The nanobody covers a largely helical surface of a HEPN domain-containing protein from Methylobacterium, where acidic side chains lie between a small hydrophobic patch and an arginine-rich loop. All structures and binding effects described here are computed predictions, not experimental measurements.

Target sequence: MNWQAWKGRSEDHLRAAQTLAAAGHSSAAYYLAGLAVECALKARIARSFRSGTWPLRQFVNDIHTHDLSKLVILADLRDQRQIDEKRDPSFLDAWDIVAKWTIESRYAEWSDEEASDMPDAVVRRRSGVMPWIRRHW

Starting nanobody: QVQLVESGGGLVQVGGSLRLSCVVSGSTFSDHAVGWYRQAPGKRREMVADIFYDGFTNYAGSVKGRFTISRDNAKKTSYLQMNNVKPEDTGVYYCRLKSSSGYWGQGTQVTVSS

Predicted complex (target, then binder):
């Protein structure tokens, strides 16, 4: 899957997460907001491929992870994340929420309040995880 | 350090209107979503409305069309305009700043009387 397809999936998942949050489906919104971040990180990873270069088998296997902190490392954003968290407490707060997301979150039980924190942490204008990733696409 | 203070509660007659305010102090407000919740005696706390930084809003079905949530980011304030109030709107109204810590205000009492 190329970087444009990952980007498109990310935006679709985010739109769906916000719609589900508005309809009171907090757990589904939580899950899809995490998938939006995952797809956005995978878009950056895919975009880093040089023209005409196919992904190595190991790299393709690594990108199948759902661990967002591992994807940040694979996207070469770990150091930048640490710098930006030190500079902006709201961005650190956003990552404190987002980094807890796992694919197993679809089975987890969250309070409505806790589940509703995830879409906000993802979309905050300056300090949200998604705008941050977009600035590094 | 983050504090939320609700105000504007009180006694209101059925069919009347009331405007609640939530002032946020401490670190940052302009990016964070704000939620309003309410709790009647003997009942669970329930969501009333949410507002995101860009003005996107959610409403509980029981208040949709009667209540309006808004925000003024320059004043670090969220408002809940309650119109056409009903007896079932009676309760303590809380605001919450969406964050990993989930900061809550102390609540403001709204009592709807006939």
């Amino acid at each position: 899957m190329n970087w444009q397809a990952w980007k498109g999936r990310s935006e679709d998942h985010l739109r769906a997460a916000q719609t589900l949050a508005a309809a009171g489906h907090s757990s589904a919104a939580y899950y899809l907001a995490g998938l939006a971040v995952e797809c956005a990180l995978k878009a950056r990873i895919a975009r880093s491929f040089r023209s005409g270069t196919w992904p190595l088998r190991q790299f393709v296997n690594d990108i199948h992870t759902h661990d967002l902190s591992k994807l940040v490392i694979l996207a070469d954003l770990r150091d930048q994340r640490q710098i930006d968290e030190k500079r902006d407490p709201s961005f650190l707060d956003a990552w404190d929420i987002v980094a807890k997301w796992t694919i197993e979150s679809r089975y987890a039980e969250w309070s409505d309040e806790e589940a509703s924190d995830m879409p906000d942490a993802v979309v905050r204008r300056r300090s949200g995880v998604m705008p941050w990733i977009r600035r590094h696409w | 350090q983050v504090q939320l203070v609700e105000s504007g509660g009180g006694l209101v007659q059925v069919g009347g209107s009331l405007r609640l305010s939530c002032v946020v102090s401490g670190s940052t407000f302009s990016d964070h979503a704000v939620g309003w919740y309410r709790q009647a005696p003997g009942k669970r706390r329930e969501m009333v409305a949410d507002i995101f930084y860009d003005g996107f809003t959610n409403y509980a079905g029981s208040v949709k069309g009667r209540f309006t949530i808004s925000r003024d980011n320059a004043k670090k304030t969220s408002y809940l305009q309650m119109n056409n109030v009903k007896p079932e709107d009676t309760g303590v109204y809380y605001c919450r700043l969406k964050s990993s810590s989930g900061y809550w205000g102390q609540g403001t009492q709204v009592t709807v009387s006939s």

Numbering is sequential along each chain and follows no antibody scheme. At the start, CDR1 meets the target's loop from Arg124 to Ser127, CDR2 lies over target Ala22, Pro119 and Val123, and CDR3 reaches target Asp93, Glu113 and Asp117.

The first mutant combines Arg96 to Tyr, Ser99 to Asn and Ser100 to Leu, and ranks far worse than the start. Arg96 normally forms a salt bridge with target Asp117, while Ser100 hydrogen-bonds to target Asp93. No reliable pose emerges, possibly because tyrosine lacks the charge and leucine the hydroxyl.

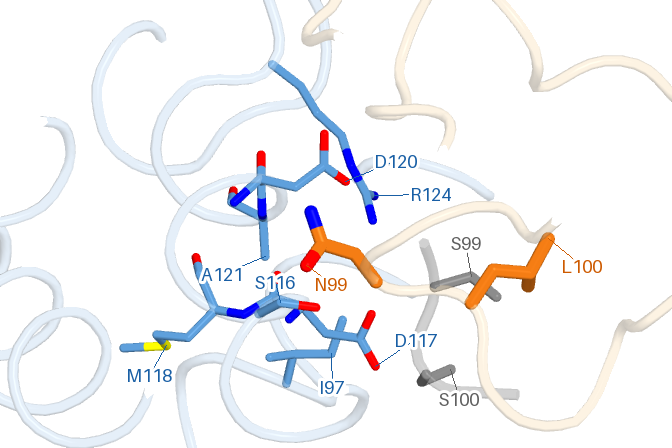
Ser100 to Leu and Ser99 to Asn, overlaid on the earlier pose near target Ile97, Asp117 and Arg124, with old side chains gray, new ones orange and target residues blue. Dashes in these pictures mark polar contacts in a single prediction; the description keeps to bonds found in a majority of the models.

Asn58 to Ile with Ser99 to Gly leaves the ranking about level. Position 58 in CDR2 trades target Ala22 for Ala21, position 99 stays marginal, and binder Asp31 loses its hydrogen bonds to the target loop. The start remains the running best.

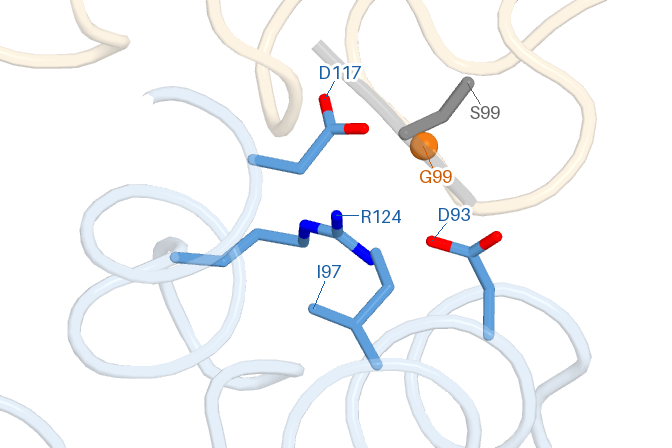
Ser99 to Gly beside target Asp93, Ile97, Asp117 and Arg124.

With Arg96 to His and Ser99 to Ile, the design ranks far worse. Its placement is uncertain, but a short, mostly neutral histidine is unlikely to reproduce arginine's bonds to target Asp117 and the Glu113 backbone. Isoleucine also adds bulk where serine only grazes the target.

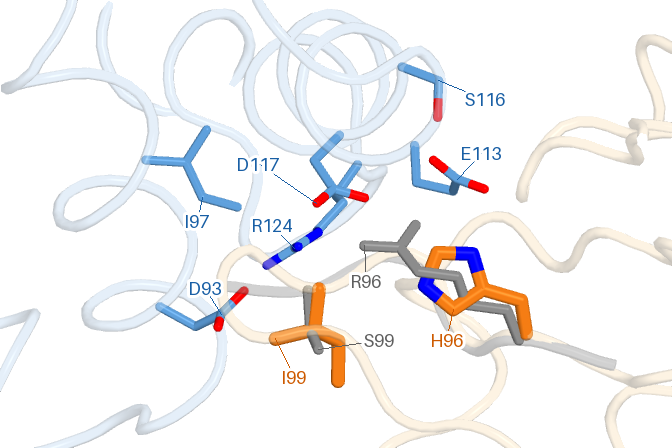
Arg96 to His and Ser99 to Ile, overlaid on the earlier pose near target Asp93, Glu113 and Asp117.

Asp31 to Tyr, Tyr53 to Leu and Ser100 to Glu together rank far worse. The original Asp31 hydrogen-bonds to target Arg126 and Ser127, and Tyr53 rests along target Val123 to Arg125. Glutamate may also repel target Asp93, though without a dependable pose the cause stays open.

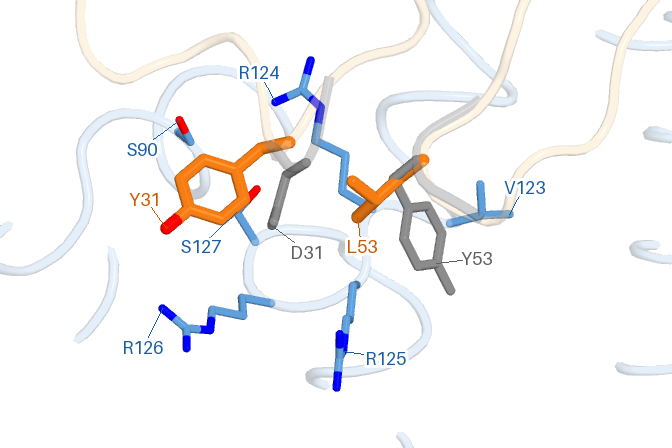
Asp31 to Tyr and Tyr53 to Leu, overlaid on the earlier pose along target Val123 to Ser127.

The single swap Thr28 to Leu ranks better. Both side chains merely brush target Ser90 from CDR1, so their contacts do not explain the gain. This mutant becomes the running best.

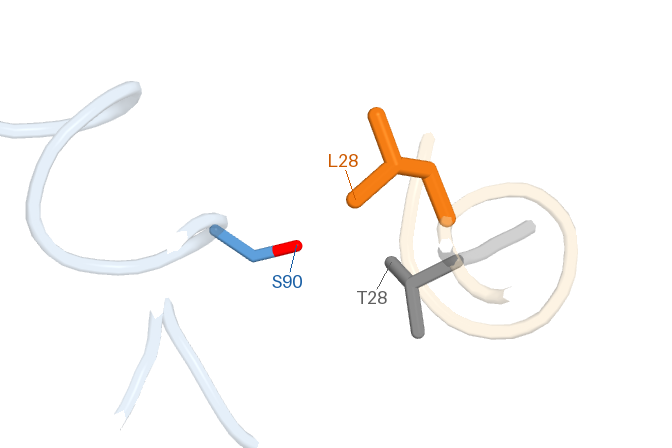
Thr28 to Leu next to target Ser90.

Pairing Asp31 to His with Phe56 to Gln gives a far worse rank. No trustworthy pose results. Phe56 hardly reaches target Gln18 in the running best, whereas Asp31 bonds to target Arg126 and Ser127, making the lost aspartate the likelier cause.

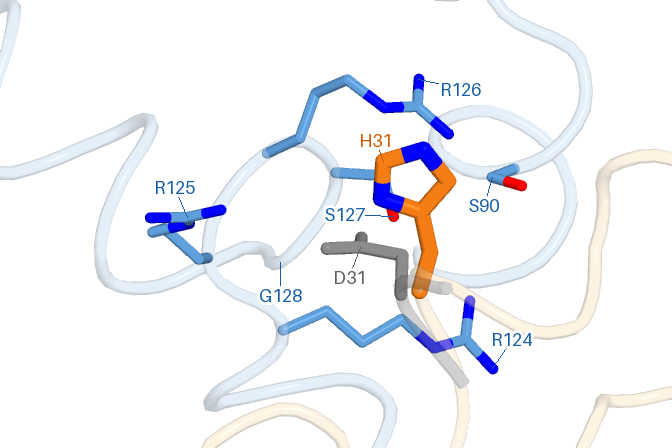
Asp31 to His, overlaid on the earlier pose near target Arg124, Arg126 and Ser127.

Next, Leu28 to Thr, Phe56 to Ser and Ser99 to Lys rank far worse. All three original residues make only faint contact, and the new complex is unresolved. Undoing the leucine gain probably contributes, as might removing a ring or bringing lysine near target Arg124.

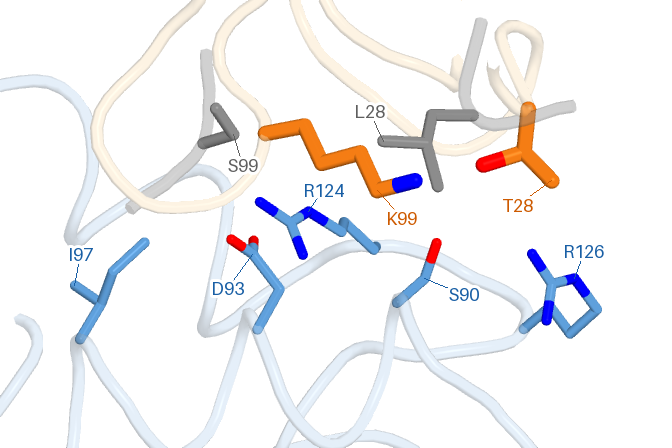
Ser99 to Lys and Leu28 to Thr, overlaid on the earlier pose near target Ser90, Asp93 and Arg124.

A mutant carrying His32 to Tyr, Tyr53 to Trp and Ser99 to Asp also ranks far worse. Beforehand, His32 hydrogen-bonds to target Ser90 and Arg124, and Tyr53 lies against target Arg124 and Arg125. Aspartate at 99 could be repelled by target Asp93 and Asp117, but the pose is too uncertain to tell.

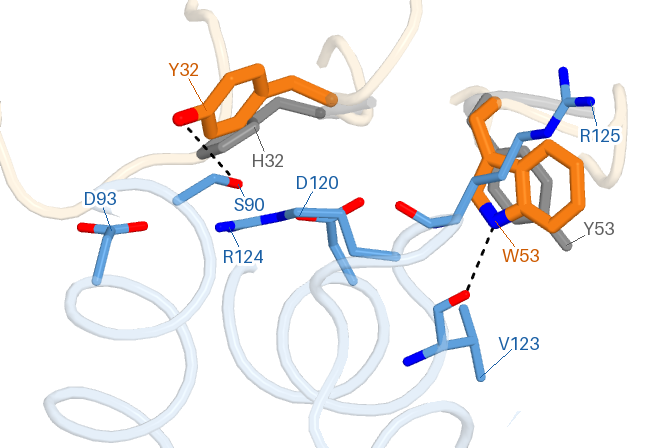
His32 to Tyr and Tyr53 to Trp with target Ser90, Val123, Arg124 and Arg125.

Asp31 to His, His32 to Trp and Ser100 to Asn leave the design ranked far worse. The binder finds no convincing placement, perhaps because its hydrogen bonds to the target's loop, Ser90 and Asp93 are all disturbed at once.

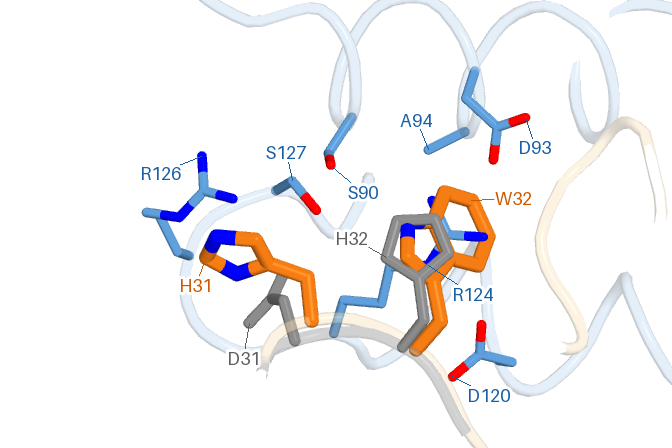
Asp31 to His and His32 to Trp, overlaid on the earlier pose near target Ser90, Arg124 and Ser127.

Combining His32 to Tyr, Asn58 to Phe and Ser100 to Gly ranks better. Where Asn58 touches only target Ala22, phenylalanine spreads across target Ala21, Ser26, Ala115 and Ser116, whose small side chains leave room for a ring. Tyr32 leans on target Ser90 and Arg124 without histidine's hydrogen bonds, and Gly100 gives up the bonds to target Asp93.

The pose shifts, so that binder Asp31 exchanges its bonds to the loop backbone for salt bridges with target Arg125 and Arg126, and binder Met47 meets target Asp112. Added packing and charge pairing plausibly outweigh the lost bonds, although no swap is isolated. All three carry forward.

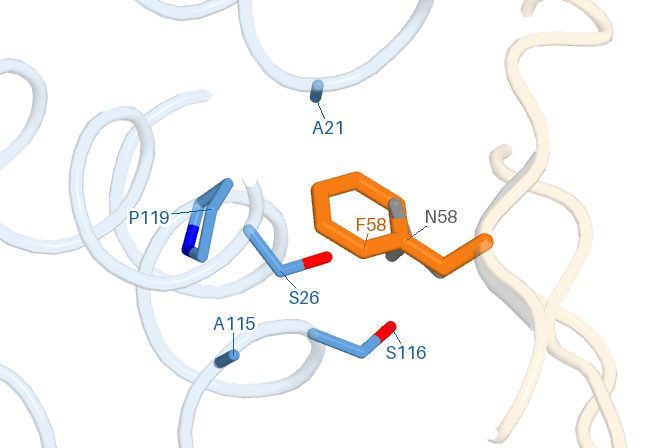
Asn58 to Phe among target Ala21, Ser26, Ala115 and Ser116, with the old binder overlaid on the new pose.

Against this running best, Asp31 to Trp with Phe58 to Leu ranks far worse. Tryptophan cannot form salt bridges with target Arg125 and Arg126, and leucine offers less flat surface to the patch around target Ala21. Either could account for the lack of a reliable pose.

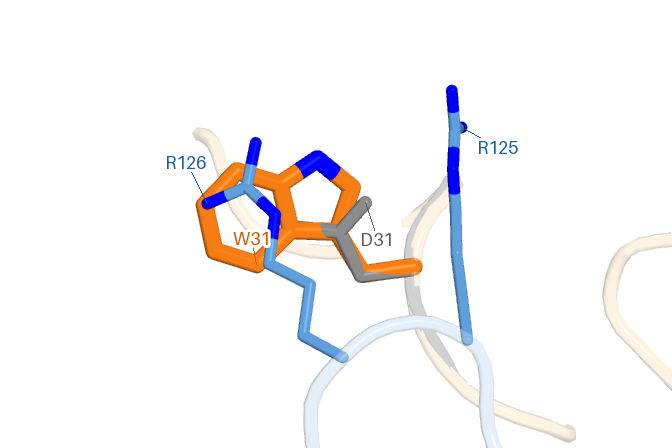
Asp31 to Trp, overlaid on the earlier pose beside target Arg125 and Arg126.

Two CDR2 swaps, Tyr53 to Trp and Phe56 to Trp, rank better together. Trp53 keeps the contact with target Arg125, adds Arg124 and hydrogen-bonds to the Val123 backbone. Position 56 moves from target Gln18, Ala21 and Ala22 to span Leu14, Ala17, Gln18, Pro119 and Val123, while binder Phe58 picks up target Ala29. The larger rings probably bury more of this mostly nonpolar surface, and both join the running best.

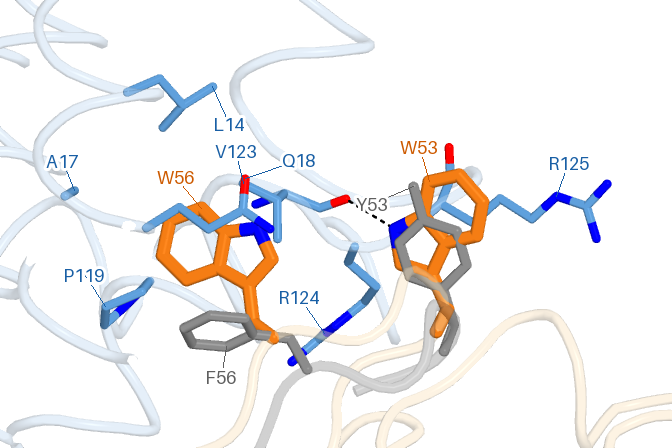
Phe56 to Trp and Tyr53 to Trp against target Leu14, Gln18, Pro119, Val123 and Arg125.

Asp50 to Ser plus Phe58 to Arg ranks far worse. Position 50 loses its hydrogen bond to target Ser116 and keeps no stable contact. The binder adopts a different pose, with Arg58 against the like-charged target Arg44, suggesting that the patch phenylalanine fills does not readily accept a long, charged side chain.

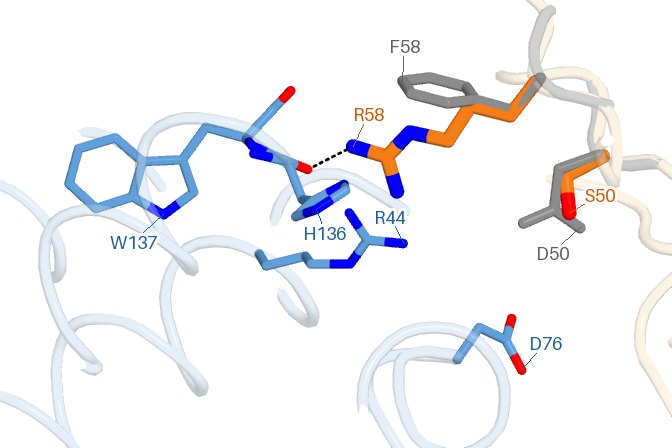
Phe58 to Arg and Asp50 to Ser with target Arg44, Asp76, His136 and Trp137, the old binder overlaid on the new pose.

The mutant with Asp50 to Phe and Thr57 to Ala ranks far worse too. Phe50 still touches target Ser116 but cannot hydrogen-bond to it, and position 57 remains peripheral. Binder Ala60 leaves target Asp112, while binder Tyr37 and Arg96 gain contacts with target Glu113. The Ser116 bond may matter more than those gains or relief from the like charge of target Asp117.

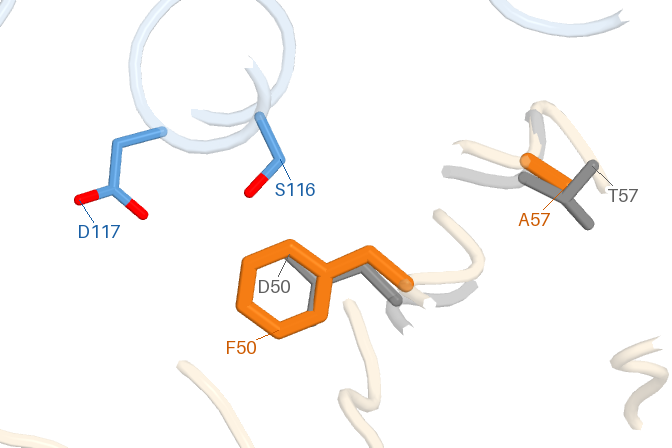
Asp50 to Phe and Thr57 to Ala, shown with target Ser116 and Asp117.

On its own, Trp56 to Ala ranks far worse. A methyl group cannot span target Leu14 to Val123, and in the shifted pose it only skims target Arg47. Binder Asp31 also loses its salt bridge to target Arg126, so the indole appears to steady the wider interface.

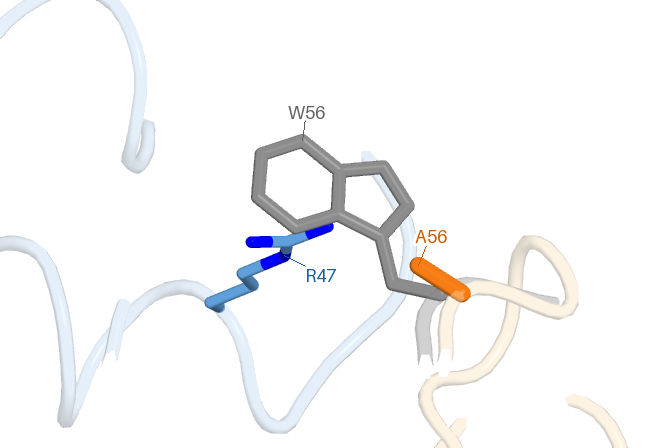
Trp56 to Ala near target Arg47, with the old binder overlaid on the new pose.

When Trp53 to Tyr accompanies Trp56 to Ala, the design ranks worse than the running best. Tyr53 covers target Val123 to Arg125 without the backbone hydrogen bond, Ala56 holds no lasting contact, and binder Phe58 loses target Ala29. The contacts do not clearly explain why the drop is smaller than with alanine alone.

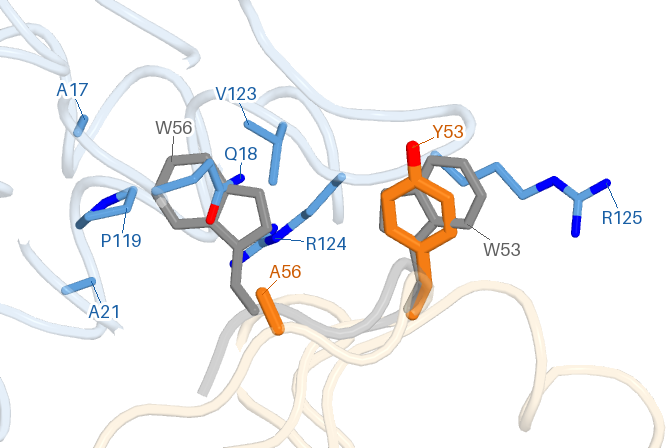
Trp53 to Tyr and Trp56 to Ala facing target Gln18, Pro119, Val123 and Arg125.

Phe58 to Thr with Arg96 to Lys ranks far worse. The complex cannot be placed with confidence. Arg96 by now scarcely reaches target Glu113, so losing the ring that stretches from target Ala21 to Pro119 is the more probable cause.

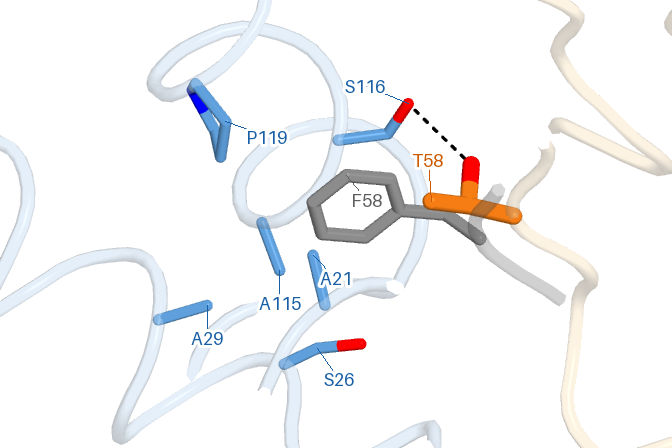
Phe58 to Thr among target Ala21, Ser26, Ala29, Ala115 and Pro119.

The overall best carries Thr28 to Leu, His32 to Tyr, Tyr53 to Trp, Phe56 to Trp, Asn58 to Phe and Ser100 to Gly, and ranks far better than the start, with a confidently predicted interface.

Final nanobody: QVQLVESGGGLVQVGGSLRLSCVVSGSLFSDYAVGWYRQAPGKRREMVADIFWDGWTFYAGSVKGRFTISRDNAKKTSYLQMNNVKPEDTGVYYCRLKSGSGYWGQGTQVTVSS

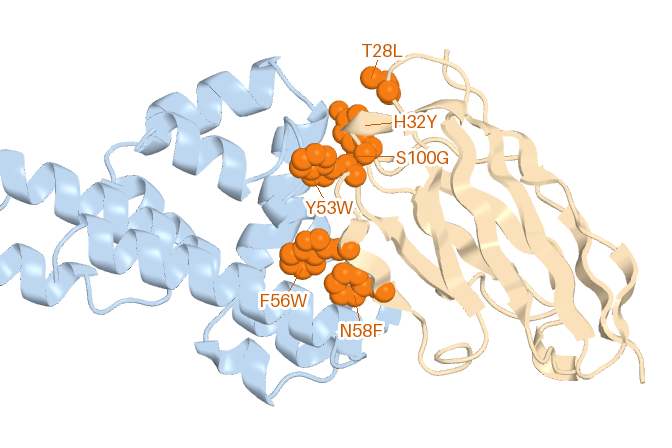
The final complex, with the target pale blue, the binder pale orange and side chains that differ from the start as orange spheres.

Against this target, the predictions favor an aromatic CDR2. Phe52 covers target Pro119, Asp120 and Val123, Trp53 lies along target Arg124 and Arg125, Trp56 bridges target Leu14 and Val123, and Phe58 fills the patch around target Ala21 and Ala115. Polar partners surround that core: Asp31 pairs with target Arg125 and Arg126, Lys98 with target Asp117, and Asp50 hydrogen-bonds to target Ser116. Leu28 is favored for unclear reasons, while Tyr32 and Gly100 are supported only in combination with Phe58.

The predictions most directly disfavor shrinking Trp56 to alanine. From combined swaps, they also argue against removing the acids at 31 and 50, replacing the ring at 58 with a smaller or charged side chain, exchanging Arg96, or enlarging Ser99.